# Side-chain substitutions in a minibinder against a Marasmiineae beta-glucosidase

The target is a beta-glucosidase from Marasmiineae, possibly a single domain of it.

Target sequence: MFPFGFGLSYSTFEYSALKCSAISPEGNFTVTFTIKNTSNVYGREVAQIYISDDEVSLPRAQRELKGFKKVALRPGESKTAEVHLDRDALGFYDERRGEWVSEKGIFSVFVGASSEEIKLKESIELVHGLSWRGL

Starting binder sequence: GVEIVDARYASPNEMVFVVYAKSKEKDPGENDTLSFKVGDKDIKAVSPSDDDVIMVKLYIFKGRRLLAPAAVLVELGGSVVVPMKLKQ

Structure prediction before any mutation:
């Protein structure tokens, strides 16, 4: 099966300038990056954001889709994408507690054209864990 | 089977649609899937923008156990098909 977006465009894109804000006490942060159309044709790109926990206490998926941004770019055009994420981006469900939990530690943020085509990576630190109820 | 308990956009300003479901008595096998469309009569959704791509987050619970969390990108009106695999 092909990932989302595979084979949809003759345009080519360059990703750069990945930056993540500090994580607020409520668990909010922004992921910012730039996309440039490096081809000579108009094209659209759906940039995808994946996050993995580098230090886990419970099993969880290594990379989880957490956000995306669709951009339309003329040849040579660059746009900066800003994606707002909340505490859910870093959380996992702890069955023993019946709660969602984010644990302090280092997370990797990946930005790419698909789950198999990662272009940028940065680390972020959650300095205080959170827990919350959800269903 | 599964019962959809809640399905809505996570935020009025984001293209993220969240589906919470409960699994019935039987555990799904490795080949079991859940299929649904966003925007039909069982799961109502209207895009908050002209954009046609959304992220669908699916959470399936059996009691307090989370069976198969999934997140996928889809176009509105399209089918979402996700595996219902159990974690070890």
């Amino acid at each position: 099966m092909f990932p989302f977006g595979f084979g949809l465009s003759y345009s080519t894109f360059e990703y750069s300038a990945l930056k993540c804000s500090a994580i607020s006490p409520e668990g909010n942060f922004t992921v910012t990056f730039t996309i440039k159309n490096t081809s000579n044709v108009y094209g659209r790109e759906v940039a995808q954001i994946y996050i993995s926990d580098d230090e886990v206490s419970l099993p969880r998926a290594q990379r989880e889709l957490k956000g995306f941004k669709k951009v339309a770019l003329r040849p040579g055009e660059s746009k900066t994408a800003e994606v707002h994420l909340d505490r859910d981006a870093l959380g996992f469900y702890d069955e023993r507690r019946g709660e969602w939990v984010s644990e302090k530690g280092i997370f990797s943020v990946f930005v790419g054209a698909s789950s198999e085509e990662i272009k940028l990576k940065e680390s972020i630190e959650l300095v205080h864990g959170l827990s919350w109820r959800g269903l | 089977g599964v019962e959809i308990v809640d399905a809505r956009y996570a935020s009025p300003n984001e293209m993220v649609f969240v589906v919470y479901a409960k699994s019935k008595e039987k555990d799904p096998g490795e080949n079991d899937t859940l299929s649904f469309k966003v925007g039909d009569k069982d799961i109502k959704a209207v895009s908050p923008s002209d954009d046609d791509v959304i992220m669908v987050k699916l959470y399936i619970f059996k009691g307090r156990r989370l069976l198969a969390p999934a997140a996928v990108l889809v176009e509105l009106g399209g089918s979402v098909v996700v595996p219902m695999k159990l974690k070890q």

None of these binders was made or assayed; their structures and binding effects are all predicted.

Mutant 1. The starting design receives N31P, in a loop, and P69K, in strand 7. Neither Asn31 nor Pro69 has a lasting contact with the target. The mutant is predicted to bind more tightly and becomes the current lead. Binder Pro31 makes no contact, but binder Lys69 forms a salt bridge with target Glu64 and lies against target Trp100, despite the like charge of target Lys66 nearby. Binder Lys44 and Val46 also reach target Leu135, and binder Val53 reaches target Lys70. The new charge pair is a plausible cause, although the two substitutions are not separated.

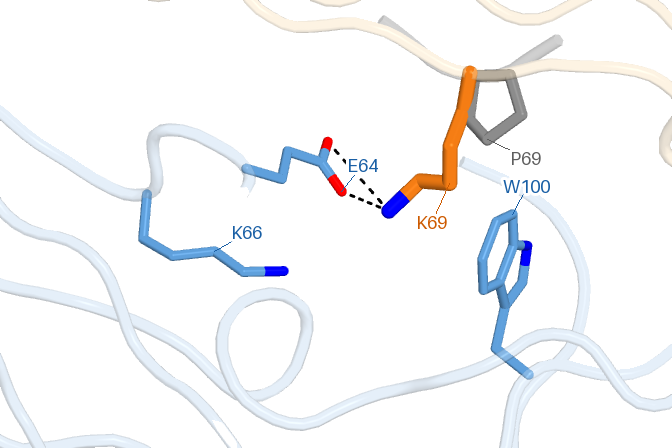
P69K with target Glu64, Lys66 and Trp100; the old side chain is gray, the new one orange and the target residues blue. In every panel, a dashed line is a polar contact in that particular model; only those that persist from model to model count as bonds in the text.

Mutant 2. R64K, L66F and G78K are made together. Binder Arg64, in a loop, hydrogen-bonds to target Tyr93 and the backbone of Arg96 and Arg97. Binder Leu66, in strand 7, rests on target Tyr93 and Trp100 and has a backbone hydrogen bond to Glu95, while binder Gly78 has no partner. The modelled interaction gets much weaker. Phe66 keeps the leucine's contacts, but Lys64 only grazes target Tyr93, and a salt bridge from binder Glu75 to target Lys70 disappears. Lysine may be a poor replacement for arginine's branched hydrogen-bond donor, though the phenylalanine could also be responsible.

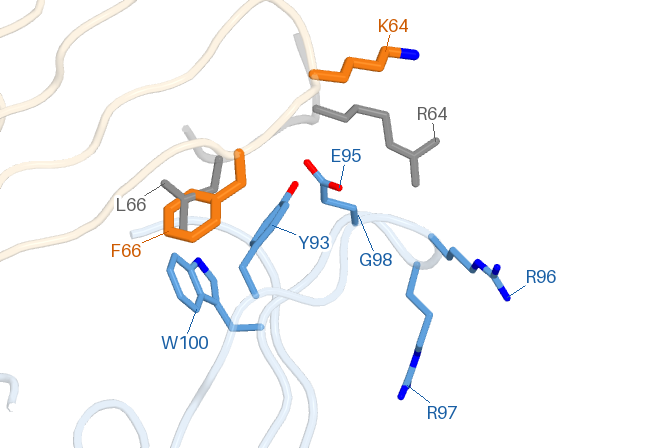
L66F and R64K beside target Tyr93, Glu95, Arg96, Arg97 and Trp100.

Mutant 3. K44V changes a strand 5 residue that touches target Leu135, and A71F a strand 7 residue that touches target Leu65. The pair is computed to be strongly unfavorable. Both contacts persist, and Phe71 extends to target Lys66, but binder Val53, Met55 and Leu66 lose target Lys70, Gly67 and Trp100, respectively. A ring in place of a methyl group may wedge the surfaces apart, although a cost from K44V cannot be excluded.

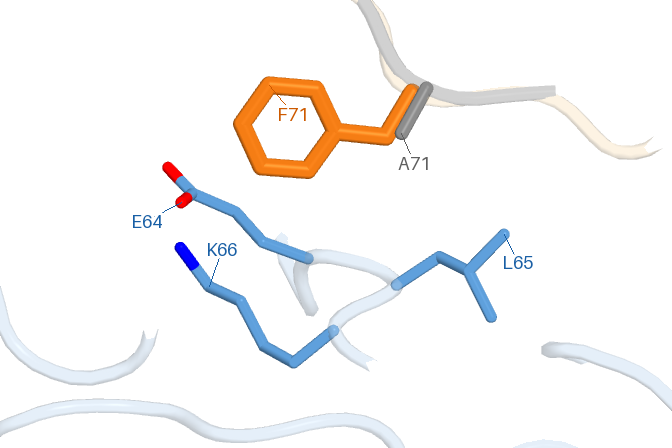
A71F with target Glu64, Leu65 and Lys66.

Mutant 4. L66F alone replaces the binder leucine that lies on target Tyr93 and Trp100. This mutant is predicted to bind much more weakly. No reliable bound arrangement emerges, so the new contacts are unknown. In this version of the binder, the site may not readily accommodate a larger, more rigid side chain.

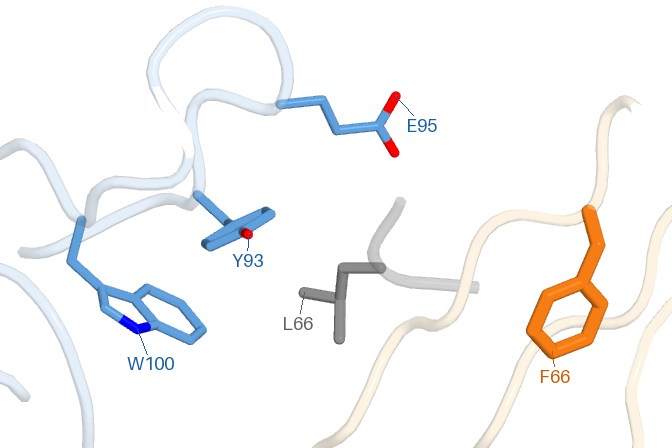
L66F, laid onto the earlier design's pose, with target Tyr93, Glu95 and Trp100.

Mutant 5. F61Y adds a hydroxyl to the strand 6 ring that meets target Tyr93. The modelled interaction becomes far weaker. Binder Tyr61 still meets that residue, and the only contact lost is the salt bridge between binder Glu75 and target Lys70. The contacts do not readily explain so large an effect; one possibility is that the hydroxyl gives up water without finding a hydrogen-bond partner.

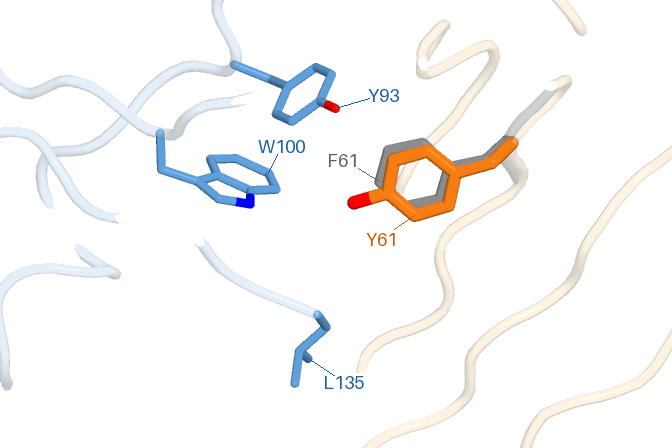
F61Y near target Tyr93, Trp100 and Leu135.

Mutant 6. Y9F, L34I and V81T alter binder strands 2, 4 and 8, at positions with no persistent target contact. Predicted binding is essentially unchanged, and the current lead is kept. The new residues do not engage the target either, which probably accounts for the indifference.

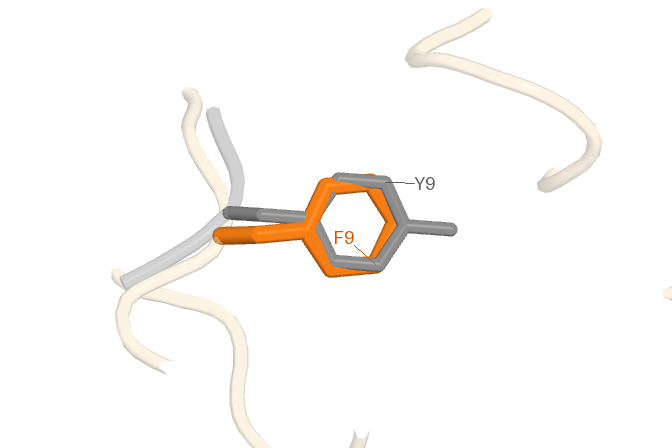
Y9F, with no target residue close enough to be drawn.

Mutant 7. V5P in a loop, S49M in strand 5 and V81T in strand 8 replace residues that have no regular partner on the target. The combination is computed to be favorable, and all three substitutions pass into the current lead. Binder Met49 now lies against target Phe68, while Pro5 and Thr81 stay out of contact; binder Leu66 and Lys69 both leave target Trp100. Methionine's flexible, nonpolar chain suits an aromatic surface and offers the simplest explanation, but its companions may contribute.

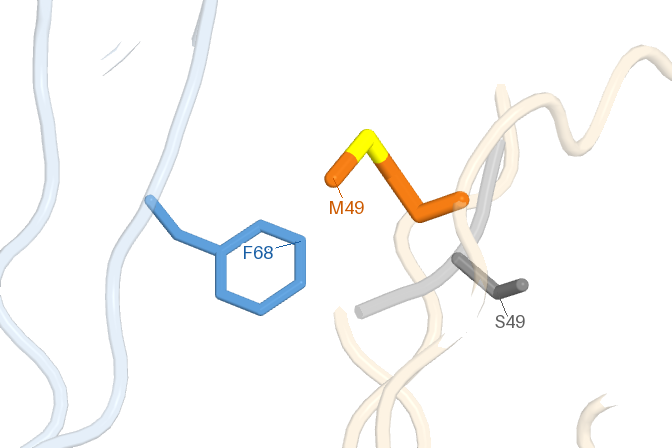
S49M beside target Phe68.

Mutant 8. V53L and F61Y both fall in binder strand 6, where Val53 touches target Phe68 and Lys70, and Phe61 touches target Tyr93. The mutant is predicted to bind more weakly. Those contacts remain, and Leu53 adds target Val46. Binder Leu66 regains target Trp100, while binder Leu73 loses target Gln48. F61Y was costly alone and may be the cause here too, leaving the effect of V53L uncertain.

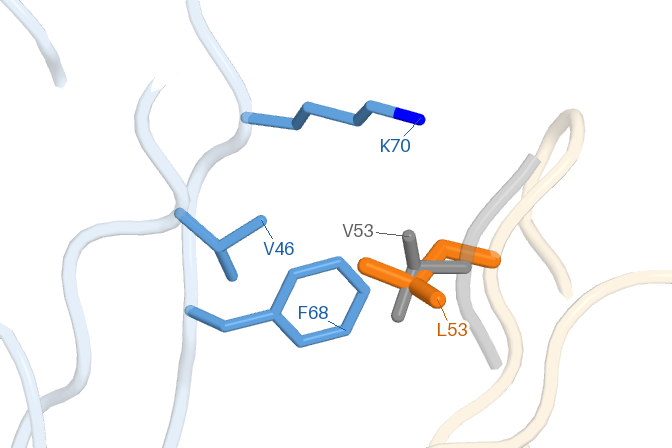
V53L with target Val46, Phe68 and Lys70.

Mutant 9. L66F is now made in the lead from mutant 7, whose Leu66 touches target Tyr93 and keeps its backbone hydrogen bond to Glu95. The modelled interaction stays about as strong, and the substitution is not adopted. Phe66 holds these contacts and reaches target Trp100, but binder Arg64 loses its backbone hydrogen bond to target Tyr93, and binder Arg65 comes away from target Glu95. Gain and loss may cancel. Comparison with mutant 4 suggests that the cost of a substitution depends on the rest of the binder.

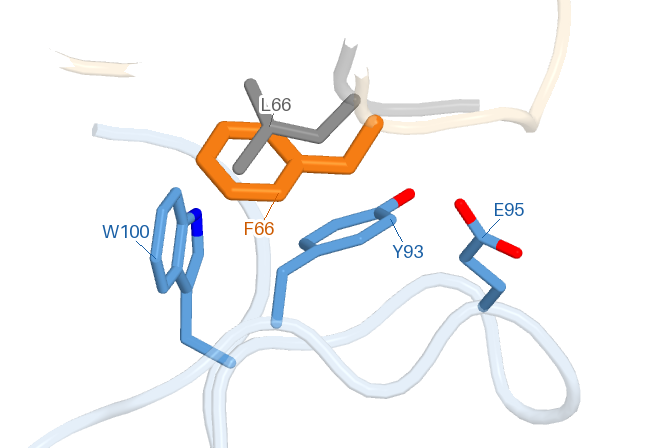
L66F with target Tyr93, Glu95 and Trp100.

Mutant 10. A71D and L73A change strand 7, where binder Ala71 sits on target Leu65 and binder Leu73 spans target Gln48, Leu65 and Phe68. The result is computed to be highly unfavorable, and the binder cannot be placed on the target with confidence. One substitution brings a charge to a largely nonpolar patch, and the other removes much of the hydrocarbon covering it. Either could explain the loss.

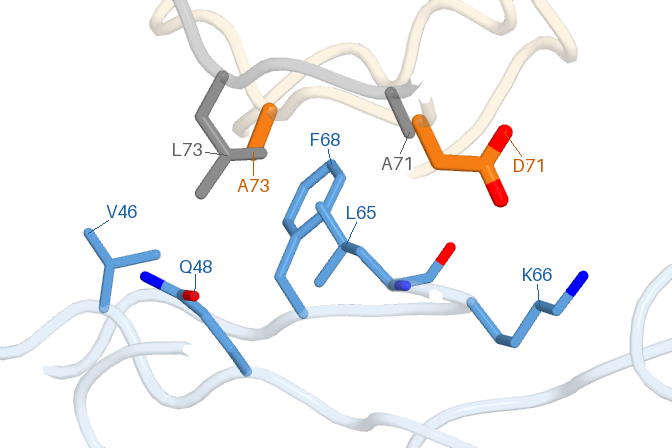
L73A and A71D near target Val46, Gln48, Leu65, Lys66 and Phe68.

Mutant 11. R64K and L66F are combined with K69P. In the current lead, Arg64 hydrogen-bonds to target Tyr93 and Arg96, Leu66 contacts target Tyr93 and Glu95, and Lys69 pairs with target Glu64. Predicted binding is much weaker. The binder shifts position: Lys64 only brushes target Glu95, Pro69 has no partner, and Phe66 lies against target Tyr93, Glu95 and Trp100. Binder Asn13 gains target Phe68, but binder Lys44 and Val46 leave target Leu135, and binder Lys87 loses its salt bridge to target Glu95. Removing polar anchors at both 64 and 69 may let the binder slide.

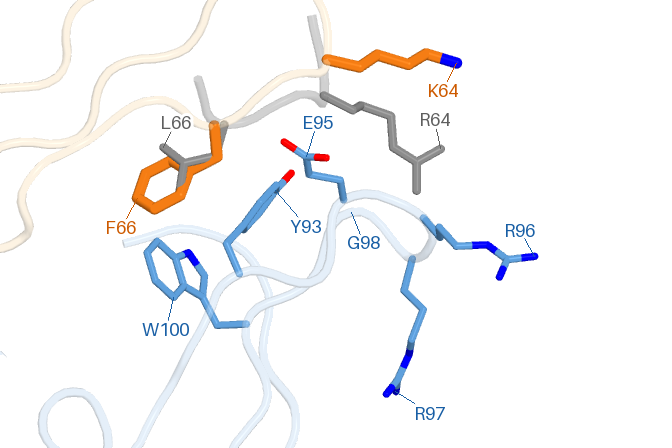
L66F and R64K with target Tyr93, Glu95, Arg96, Arg97 and Trp100.

Mutant 12. M49Q replaces the methionine resting on target Phe68, and S79T a strand 8 serine without a target partner. The modelled interaction gets weaker. Neither new residue holds a contact. The binder's Lys44 and Val46 leave target Leu135 and its Lys87 leaves target Glu95, although its Arg8 gains a hydrogen bond to the Leu135 backbone and its Asn13 meets Phe68. Glutamine is close to methionine in length but polar, so the result fits a preference for a nonpolar residue at 49, without ruling out an effect of S79T.

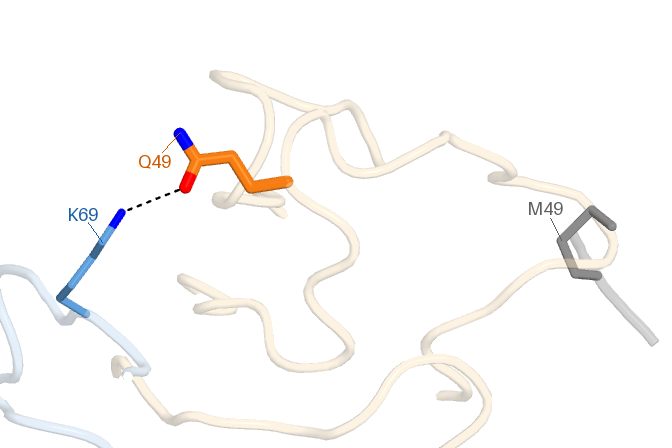
M49Q, with the old binder laid onto the new pose, near target Lys69.

Mutant 13. L66V shortens the binder side chain that lies on target Tyr93. The mutant is predicted to bind far more weakly. Val66 retains that contact and the backbone hydrogen bond to target Glu95, but binder Arg64 loses its backbone hydrogen bond to Tyr93. Mutant 9 lost the same bond at little cost, so valine's shorter reach probably matters: unlike phenylalanine, it gains nothing from target Trp100 in return.

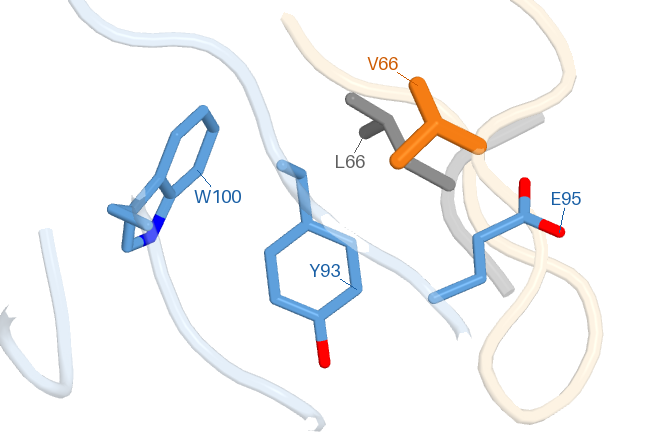
L66V beside target Tyr93, Glu95 and Trp100.

Mutant 14. G78K alone replaces a strand 8 glycine that does not engage the target. The substitution is computed to be about neutral and is not retained. Lys78 also finds no partner, which suggests that the loss in mutant 2 came from binder position 64, position 66 or both.

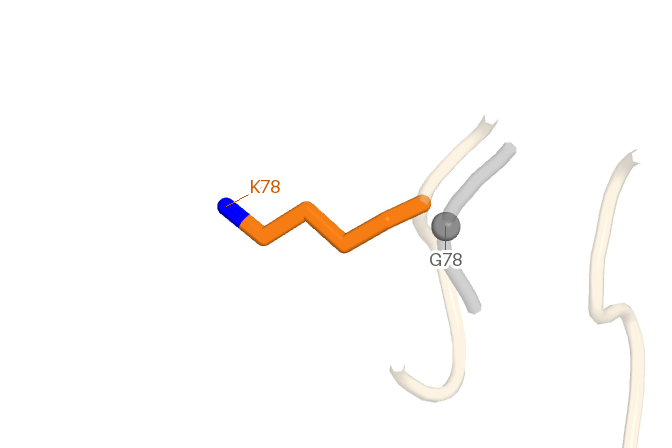
G78K, with no target residue near enough to be shown.

Mutant 15. R64W, A71V and K87A replace, respectively, the arginine bonded to target Tyr93 and Arg96, the alanine on target Leu65 and the loop lysine paired with target Glu95. The modelled interaction weakens greatly. Trp64 keeps the backbone hydrogen bond to Tyr93 and touches target Gly98, but has no bond to Arg96. Val71 stays on Leu65, and Ala87 cannot form the salt bridge. Binder Lys44 and Val46 lose target Leu135 as binder Asn13 gains target Phe68. The missing polar contacts and the added bulk at 71 may all play a part.

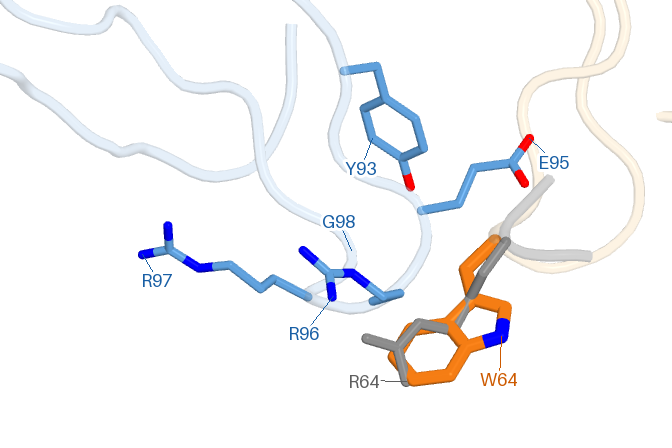
R64W with target Tyr93, Glu95, Arg96, Arg97 and Gly98.

Mutant 16. D51N changes a loop aspartate with no stable target contact, and L66N the leucine on target Tyr93. The pair is computed to be very unfavorable and yields no dependable model of the complex. Asparagine's polar amide is probably a poor match for the aromatic surface that leucine covers, though the effect of D51N is not separately known.

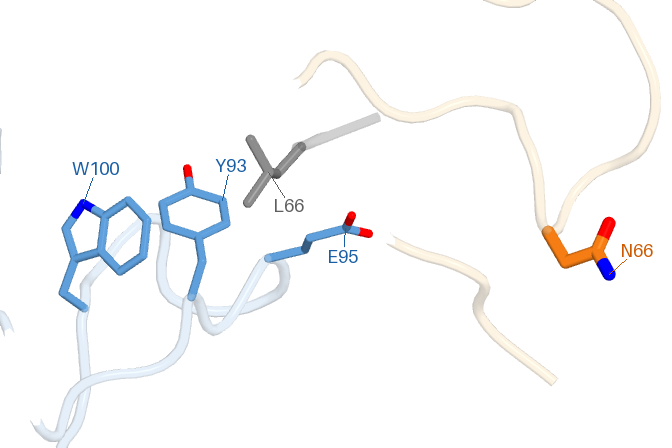
L66N, laid onto the earlier design's pose, near target Tyr93, Glu95 and Trp100.

Mutant 17. R65N replaces the strand 7 arginine that lies along target Glu95. The mutant is predicted to bind more weakly. Asn65 still touches Glu95, so the contacts alone give no explanation. A long, positive side chain probably complements the glutamate better than a short, neutral one.

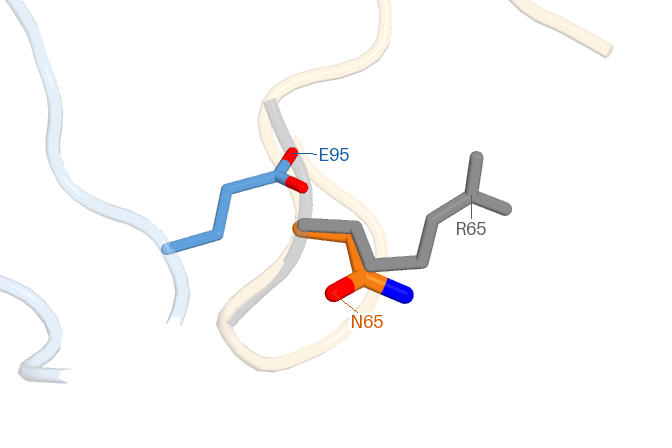
R65N beside target Glu95.

Mutant 18. K44V, F61L and L66K alter the lysine on target Leu135 and the phenylalanine and leucine on target Tyr93. The modelled interaction gets much weaker, and the binder's placement becomes too uncertain to assign contacts. Losing a ring and introducing a charge probably spoil the nonpolar surface facing Tyr93, but the loss cannot be assigned to any one substitution.

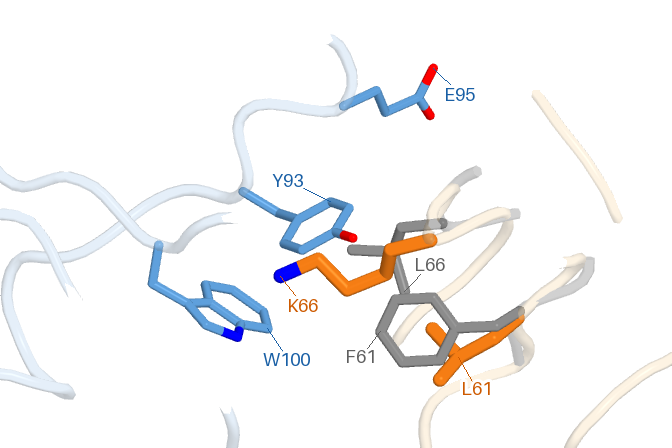
L66K and F61L, laid onto the earlier design's pose, with target Tyr93, Glu95 and Trp100.

Mutant 19. P48V replaces a strand 5 proline that has no sustained contact with the target. The mutant is predicted to bind more tightly and becomes the current lead. Val48 itself only skims target Phe68. Nearby, however, binder Asp50 gains a salt bridge to target Lys69 and a hydrogen bond to the backbone of target Lys70, and binder Asp51 settles against Lys70. Valine suits a beta strand and restores the backbone NH that proline lacks, so it may act indirectly by positioning these aspartates.

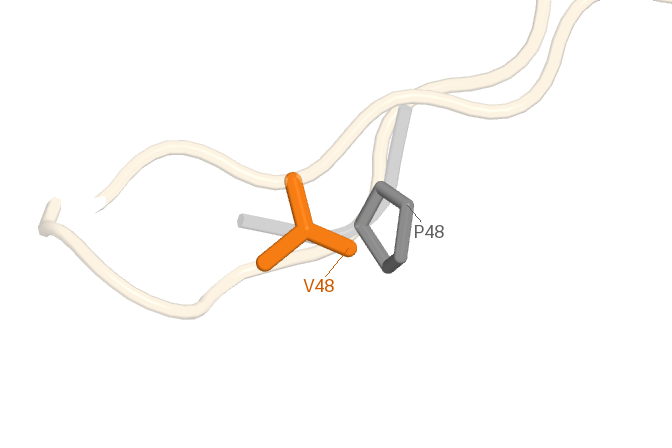
P48V, with no target residue close enough to appear.

The best design overall is mutant 19, which carries V5P, N31P, P48V, S49M, P69K and V81T. It is predicted to bind much more tightly than the starting design, and its interface is modelled with confidence.

Final binder sequence: GVEIPDARYASPNEMVFVVYAKSKEKDPGEPDTLSFKVGDKDIKAVSVMDDDVIMVKLYIFKGRRLLAKAAVLVELGGSVTVPMKLKQ

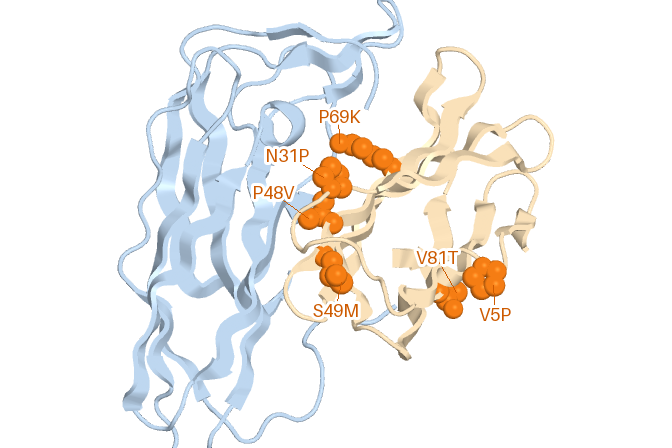
The whole final complex, with the target pale blue, the binder pale orange and the side chains that differ from the start as orange spheres.

The predictions favor a binder that covers two largely nonpolar patches. The patch around target Leu65 and Phe68 is met by binder Val53, Met55, Ala71 and Leu73. The results point to a small residue at 71 and a substantial hydrophobic one at 73, although these were changed only in combinations. Methionine also appears preferred at 49, even though its contact with Phe68 does not persist in the final model. The patch around target Tyr93 and Trp100 is met by binder Tyr59, Phe61 and Leu66. Position 61 favors phenylalanine over tyrosine, and 66 favors leucine, with phenylalanine tolerated in only one setting. Binder Lys44, Val46 and Tyr59 also cover target Leu135.

Around these patches, the predictions favor complementary charges and hydrogen bonds: binder Arg64 against the backbone of target Arg96 and Arg97, binder Arg65 and Lys87 at target Glu95, and binder Lys69 at target Glu64. Binder Asp50 and Asp52 pair with target Lys69 and Lys70, with valine at binder position 48 apparently helping to place Asp50. The binder features to avoid, on the evidence of single substitutions, are proline at 48, tyrosine at 61, asparagine at 65 and valine at 66. The combined mutants argue, less firmly, against replacing Arg64, putting a polar or charged residue at 66, restoring proline at 69, adding bulk or charge at 71, and truncating Leu73.